Q: The target is a polyketide cyclase from Acidobacteriota.

Target sequence: MGVSQGGIAAMADPKVVHSTYVVERSFAKPVEAVYAALSKPEKVKAWYAEGEKHDLIEFTLNFMEGGTQRLVYRMREGTPVAGLVIDSEARFQEIVPNDRVVMATTMKFNGRRMLATQITFELVPTPQGTDLICTHQGAYFEGSPANMPDMLRQGWTDLLARMGKLLEAE

Starting binder sequence: SDLKDEVEKYLLKVIEKSDDDSVDDLEEAIDKLGIELAMLKESDYDDIIEKLLKESPKKKLVEKLKKLFKKFLKKLMGYFKG

Predicted starting complex, target first:
Amino acid sequence: MGVSQGGIAAMADPKVVHSTYVVERSFAKPVEAVYAALSKPEKVKAWYAEGEKHDLIEFTLNFMEGGTQRLVYRMREGTPVAGLVIDSEARFQEIVPNDRVVMATTMKFNGRRMLATQITFELVPTPQGTDLICTHQGAYFEGSPANMPDMLRQGWTDLLARMGKLLEAE
Amino acid sequence: SDLKDEVEKYLLKVIEKSDDDSVDDLEEAIDKLGIELAMLKESDYDDIIEKLLKESPKKKLVEKLKKLFKKFLKKLMGYFKG
């Protein structure tokens, strides 16, 4: 006798959705400068935590293996999600200077956990500077927006562009 | 979910008070719902439309709401730090 069928509704959405994406960006700076942009609290705050569409509530960074990074912000009036509080927390899993940074992260919307991820940053020296490869591997929980992986891919694309502007101003 | 039911009830009331051929009240309702809509899964949107089609005589207005939901989801792009 094969698998028994109990009449369960097969149309229910999965409770956890898994998605992986990669965002890459080239910088005309040596690998040490790009690594400093990932590791120095004042630099990370500038490209990661600050922005025109939200109010910053908290940013902290302890850049060491086992250390944490936390960003809490509230979306401003005029955005589609005005008033939403987003709380992103990460723990550094591995740090190899000038080479790679690995983070385990969670993100909460108004206190409800939406996803848990691993983010890997790899730095590759090139003749023209440095390539940064951001690999985001996520588990997305019940109640997260249907297009959340696409939203976060766009978010990292925008953040890496901000990092590029910071690096060019140095 | 309770959030889906709350959104359904609110939108039904907005539709009942709206002109049959104007989406203005629905657009304002979507702006007010913002966060609640962002926290719905994709199947919840389909369920809401199906329920409203059954409960409202204003079928064309409900069909226009379906397009407004898609527009809202596209507008969310670029607002979240990955």

A: All structures and binding outcomes here are computational predictions, and none has been measured.

Q: What happens when the binder takes Leu76 to Tyr and Met77 to Arg?

A: The pair is predicted to be very damaging. In the parent, Leu76 rests against target Pro80, Val81 and Met151, and Met77 against target Asp150, Met151 and Gln154. The variant has no reliable placement. Larger, more polar side chains may fit this greasy patch poorly, but either substitution could be responsible. The parent stays.

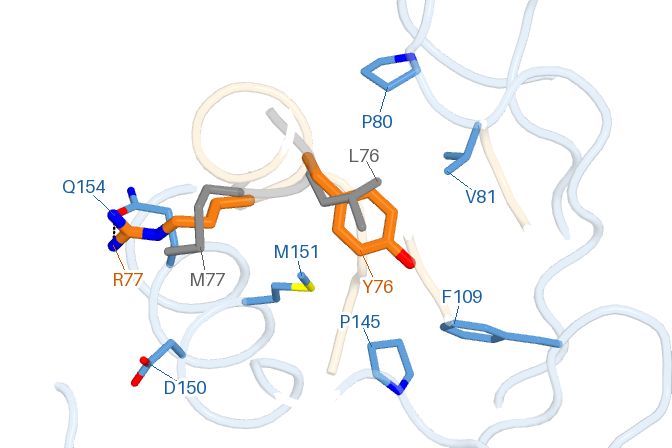
Leu76 to Tyr and Met77 to Arg near target Pro80, Val81 and Met151, with old side chains gray, new ones orange and target residues blue. In every panel, a dashed line is a polar contact in that particular model; the text follows the consensus of the predictions, so the two can differ.

Q: And Leu40 to Lys with Lys81 to Tyr?

A: Predicted binding is essentially unchanged, so neither is kept. Leu40 only grazes the target, whereas Lys40 makes a backbone hydrogen bond with target Ala146. Tyr81 gives up the lysine's hydrogen bonds to the target backbone at Tyr48 and Glu50, but still touches target Leu71, Tyr73 and Leu159 and removes a like charge near target Arg162. Gains and losses may cancel.

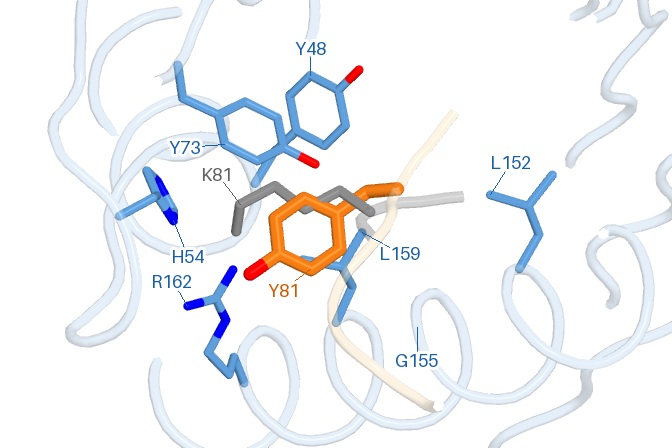
Lys81 to Tyr among target Tyr48, His54, Tyr73, Leu159 and Arg162.

Q: What about Lys41 to Met and Ser43 to Tyr?

A: These are predicted to be harmless, without enough benefit to replace the parent. Met41 meets target Val17, Phe141, Glu142 and Ser144, where the lysine makes little contact. Tyr43 leans on target Asp13 but loses the serine's hydrogen bond to it.

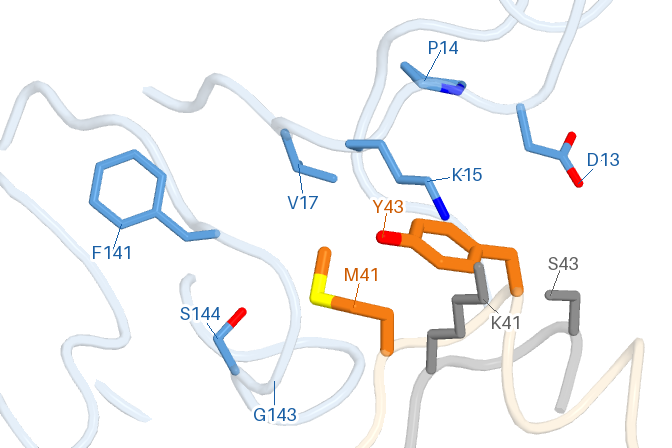
Lys41 to Met and Ser43 to Tyr near target Asp13, Val17 and Phe141.

Q: How do Ile35 to Lys and Gly78 to Asp fare?

A: Predicted binding is sharply reduced, and both are dropped. Helical Ile35 covers target Val81 and Leu84, while Gly78 lies loosely by target Gln154 and Asp158. The variant's pose is too uncertain to read. A charge against the hydrophobic pair could be costly, as could an acid beside Asp158.

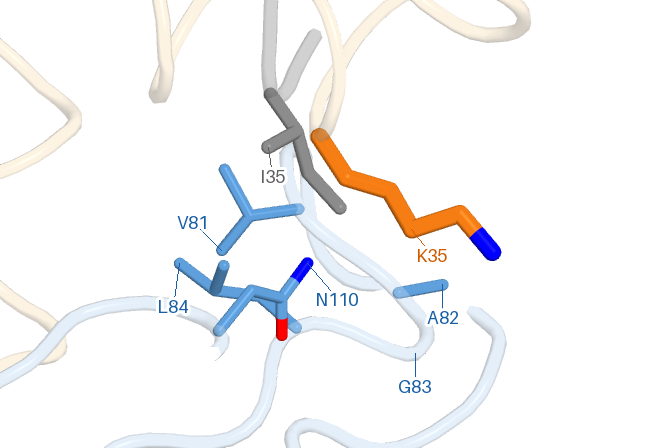
Ile35 to Lys beside target Val81 and Leu84.

Q: Suppose the binder takes Gly78 to Gln and Tyr79 to Asn?

A: That is predicted to be harmful, so the parent stands. Tyr79 spreads across target Lys53, Met75, Thr79 and Pro80, and the smaller Asn79 retains only Met75 and Pro80. Gln78 adds a hydrogen bond from its backbone to target Lys53, but binder Leu76 and Phe80 lose some contact. Removing the broad ring may be the cost, though it is not isolated.

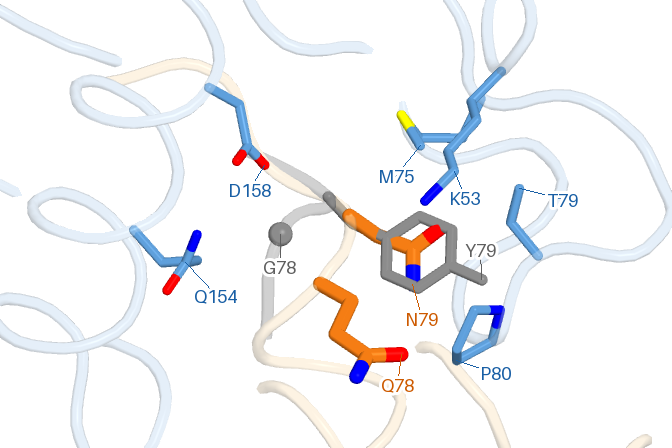
Gly78 to Gln and Tyr79 to Asn near target Lys53, Met75 and Pro80.

Q: What comes of Asp31 to Leu with Ala38 to Val?

A: Predicted binding is improved, and this variant becomes the parent. In the binder's second helix, Ala38 only skims the surface, whereas Val38 settles against target Val81 and Phe109. Asp31 has no consistent contact, and Leu31 just brushes target Pro80. Better hydrophobic filling by valine is a plausible reason, but the credit belongs to the pair.

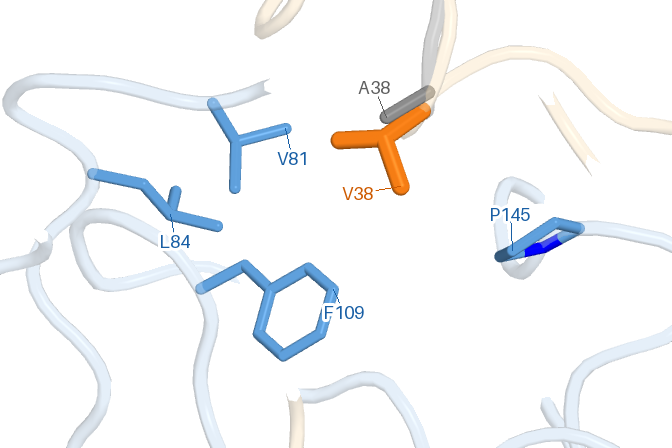
Ala38 to Val beside target Val81 and Phe109.

Q: And Lys41 to His with Phe80 to Asn?

A: The combination is predicted to be severely damaging and is discarded. In this parent, Lys41 forms a salt bridge with target Glu142, and Phe80 nestles among target Val81, Leu84, Ile86, Phe109 and Met151. No dependable complex emerges for the variant. Since Met41 is tolerated in an earlier pair, a small polar amide in that oily pocket is the likelier problem.

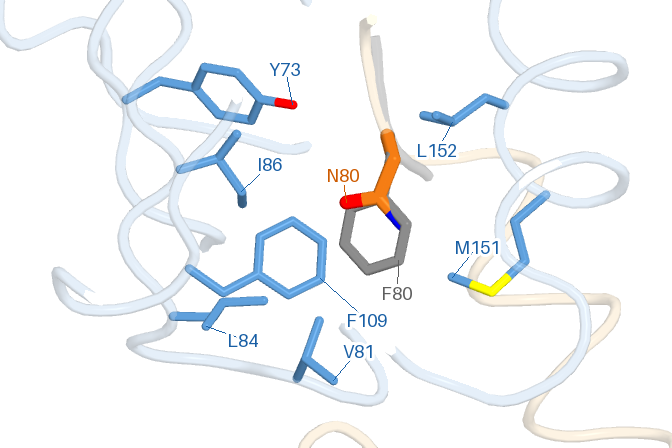
Phe80 to Asn among target Val81, Leu84, Ile86, Phe109 and Met151.

Q: What do Val38 to Trp and Gly78 to Leu do?

A: They reduce predicted binding and are not carried forward. Trp38 keeps the valine's partners and also reaches target Leu84, Pro145, Met148 and Met151, while Leu78, like glycine, makes only glancing contact. However, binder Phe80 loses target Ile86 and Phe109, and binder Lys81 loses target Leu71. The added bulk may push the binder's terminal loop out of its seat.

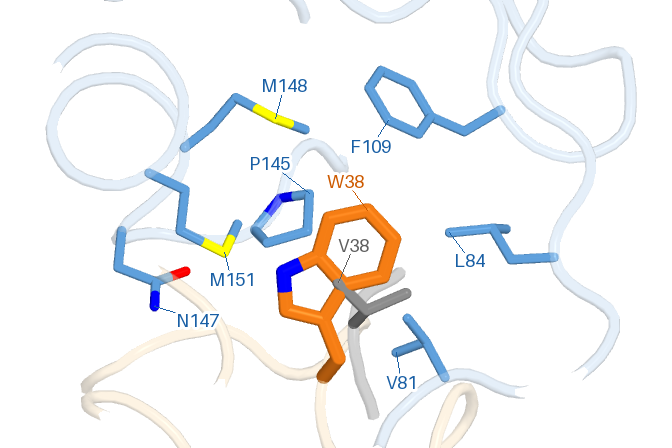
Val38 to Trp near target Val81, Leu84, Phe109 and Met151.

Q: How about Leu76 to Ile alone?

A: It is predicted to be tolerated, with no real gain, so leucine stays. Ile76, in the binder's last helix, retains target Pro80 and Met151 but lets go of target Val81, which binder Tyr79 now touches. A similarly sized hydrophobic side chain seems to serve about equally well.

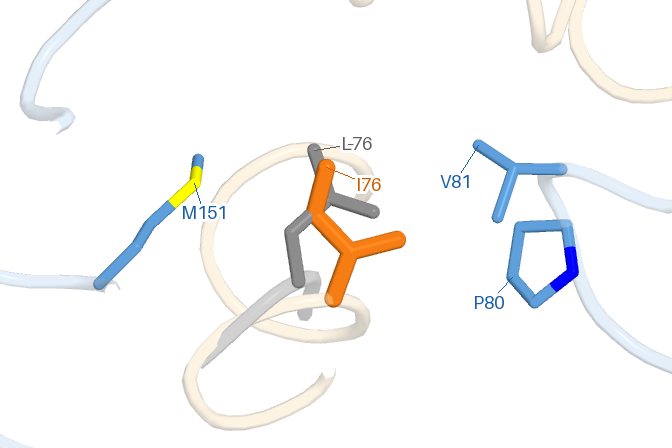
Leu76 to Ile beside target Pro80, Val81 and Met151.

Q: What about Gly82 to Asp, at the binder's C-terminus?

A: This is predicted to be helpful, and it joins the parent. Glycine offers only a backbone hydrogen bond to target Trp156. Asp82 hydrogen bonds to target His136 and Trp156 and contacts target Met107 and Leu152, while binder Phe80 gains target Met107 and Met148. The ring NH groups of histidine and tryptophan are good partners for a carboxylate, which probably helps secure the tail.

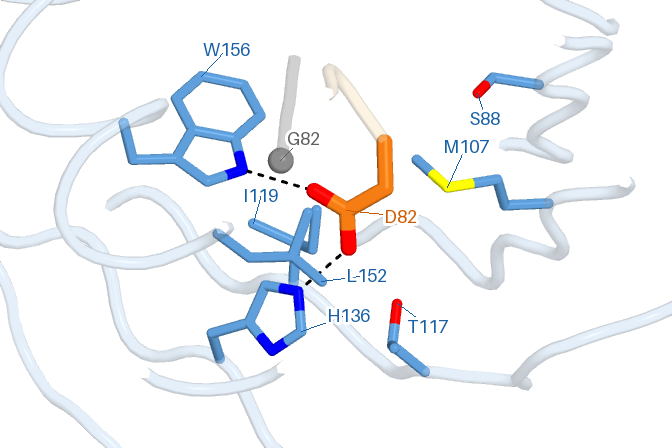
Gly82 to Asp among target Met107, His136, Leu152 and Trp156.

Q: And Phe80 to Val?

A: Predicted binding drops steeply, so phenylalanine remains. Its ring touches target Val81, Ile86, Met107, Phe109, Met148 and Met151, and with valine the binder cannot be placed with any certainty. Hydrophobicity alone seems insufficient, presumably because valine is too short to fill the pocket.

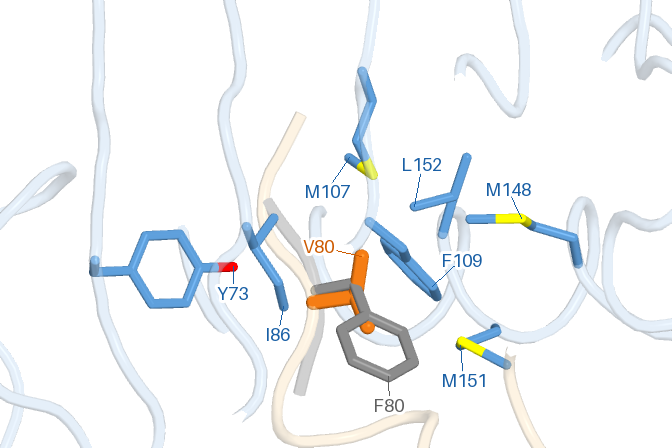
Phe80 to Val among target Ile86, Met107, Phe109 and Met151.

Q: What follows from Ile35 to Thr and Lys74 to Asp?

A: The pair is predicted to be advantageous and forms the new parent. Ile35 now lies against target Gly83 and Leu84, and Thr35 keeps just Leu84. Asp74 lightly meets target Asn147, where lysine has no lasting contact. Elsewhere, binder Met39 gains contact and a hydrogen bond with target Arg112, and binder Leu73 reaches target Pro145. The substituted residues' own contacts do not explain the gain, so a small shift in seating may.

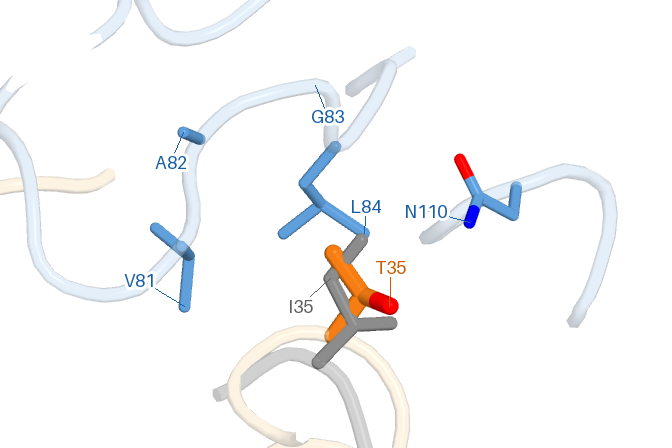
Ile35 to Thr beside target Gly83 and Leu84.

Q: How does Leu40 to Asn fare?

A: It is predicted to be very harmful and is not kept. The backbone of Leu40 hydrogen bonds to that of target Gly143, whereas Asn40 only skirts target Gly143 and Pro145. Binder Met39 also loses target Met114, and binder Phe72 loses target Val81. Lysine is tolerated here in an earlier pair, so asparagine may alter the loop's shape, though the contacts hardly account for so large a drop.

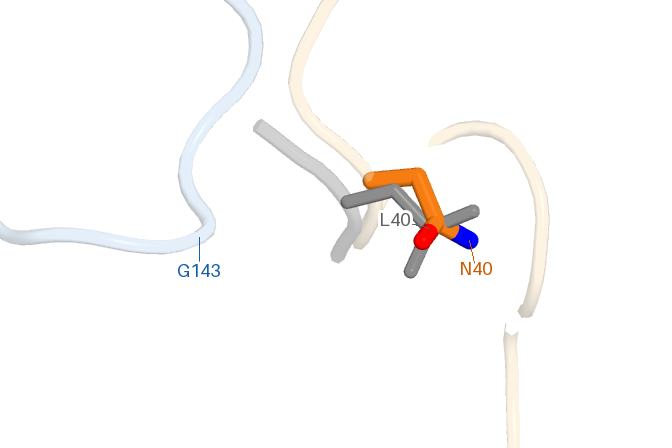
Leu40 to Asn beside target Gly143.

Q: What about Phe80 to His?

A: Predicted binding is greatly reduced, leaving the parent in place. The variant yields no trustworthy arrangement to compare with phenylalanine's fit against target Val81, Leu84, Ile86, Met107, Phe109 and Met151. Histidine is aromatic but smaller and more polar. Together with asparagine and valine, it suggests that this pocket needs both size and hydrophobicity.

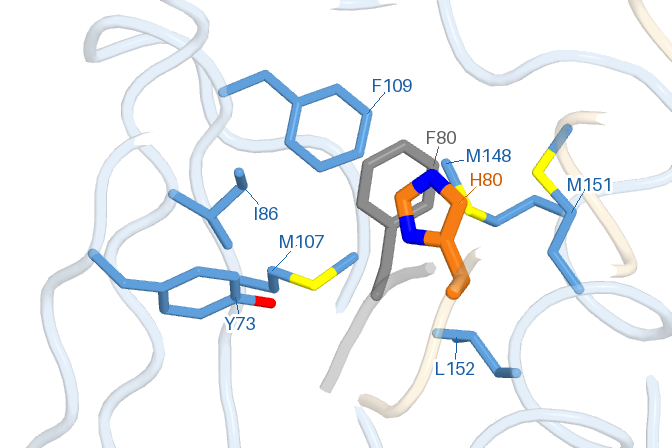
Phe80 to His, laid onto the parent's pose, among target Ile86, Met107, Phe109 and Met151.

Q: And Met39 to Arg with Leu76 to Ser?

A: These are predicted to be highly damaging and are dropped, with the binding mode left unresolved. Met39 lies against target Phe109, Arg112 and Met114, so arginine would bring like charges together. Serine would leave target Pro80, Val81 and Met151 without Leu76's hydrophobic cover. Either could explain the loss.

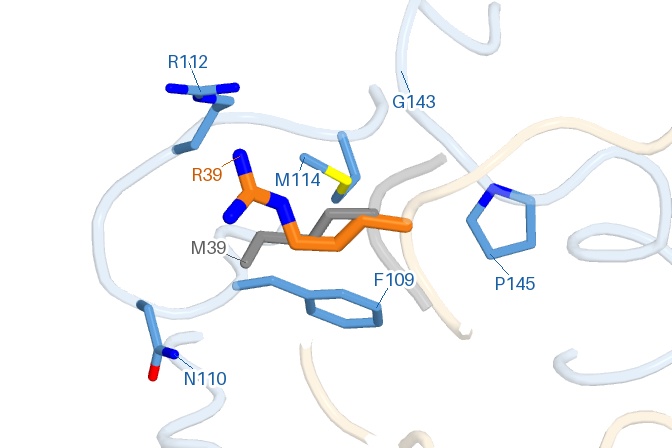
Met39 to Arg near target Phe109, Arg112 and Met114.

Q: Which design is best overall?

A: The one carrying Asp31 to Leu, Ile35 to Thr, Ala38 to Val, Lys74 to Asp and Gly82 to Asp. Its predicted binding is far better than the starting binder's, and its interface is confidently modelled.

Final binder sequence: SDLKDEVEKYLLKVIEKSDDDSVDDLEEAILKLGTELVMLKESDYDDIIEKLLKESPKKKLVEKLKKLFKKFLDKLMGYFKD

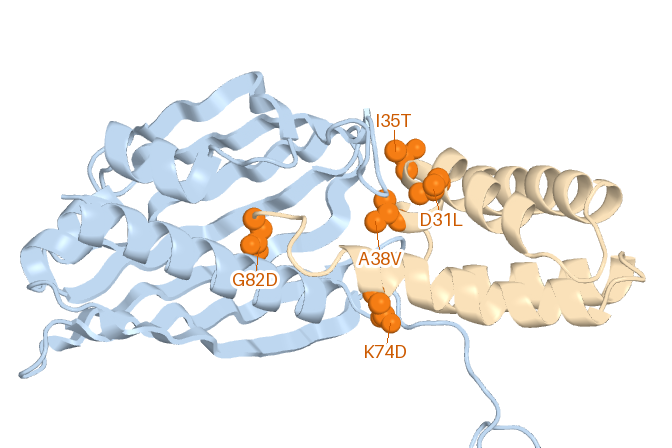
The whole final complex, with the target pale blue, the binder pale orange and side chains that differ from the start as orange spheres.

Q: What does this target want from a binder?

A: The predictions favor an interface built around the binder's C-terminal end. The clearest preferences are a large hydrophobic ring at binder position 80, in the pocket of target Ile86, Met107, Phe109 and Met151, and aspartate at 82, facing target His136 and Trp156. Leucine or isoleucine suits 76, and lysine or apparently tyrosine suits 81.

Paired substitutions more tentatively favor tyrosine at 79 and, along the binder's second helix, threonine at 35, valine at 38 and methionine at 39. Leucine at 40 holds a backbone hydrogen bond to target Gly143.

The predictions argue against small or polar side chains at 80 and asparagine at 40. Less certainly, they disfavor great bulk at 38, positive charge at 35, 39 or 77, polar replacements at 76, and replacing glycine at 78.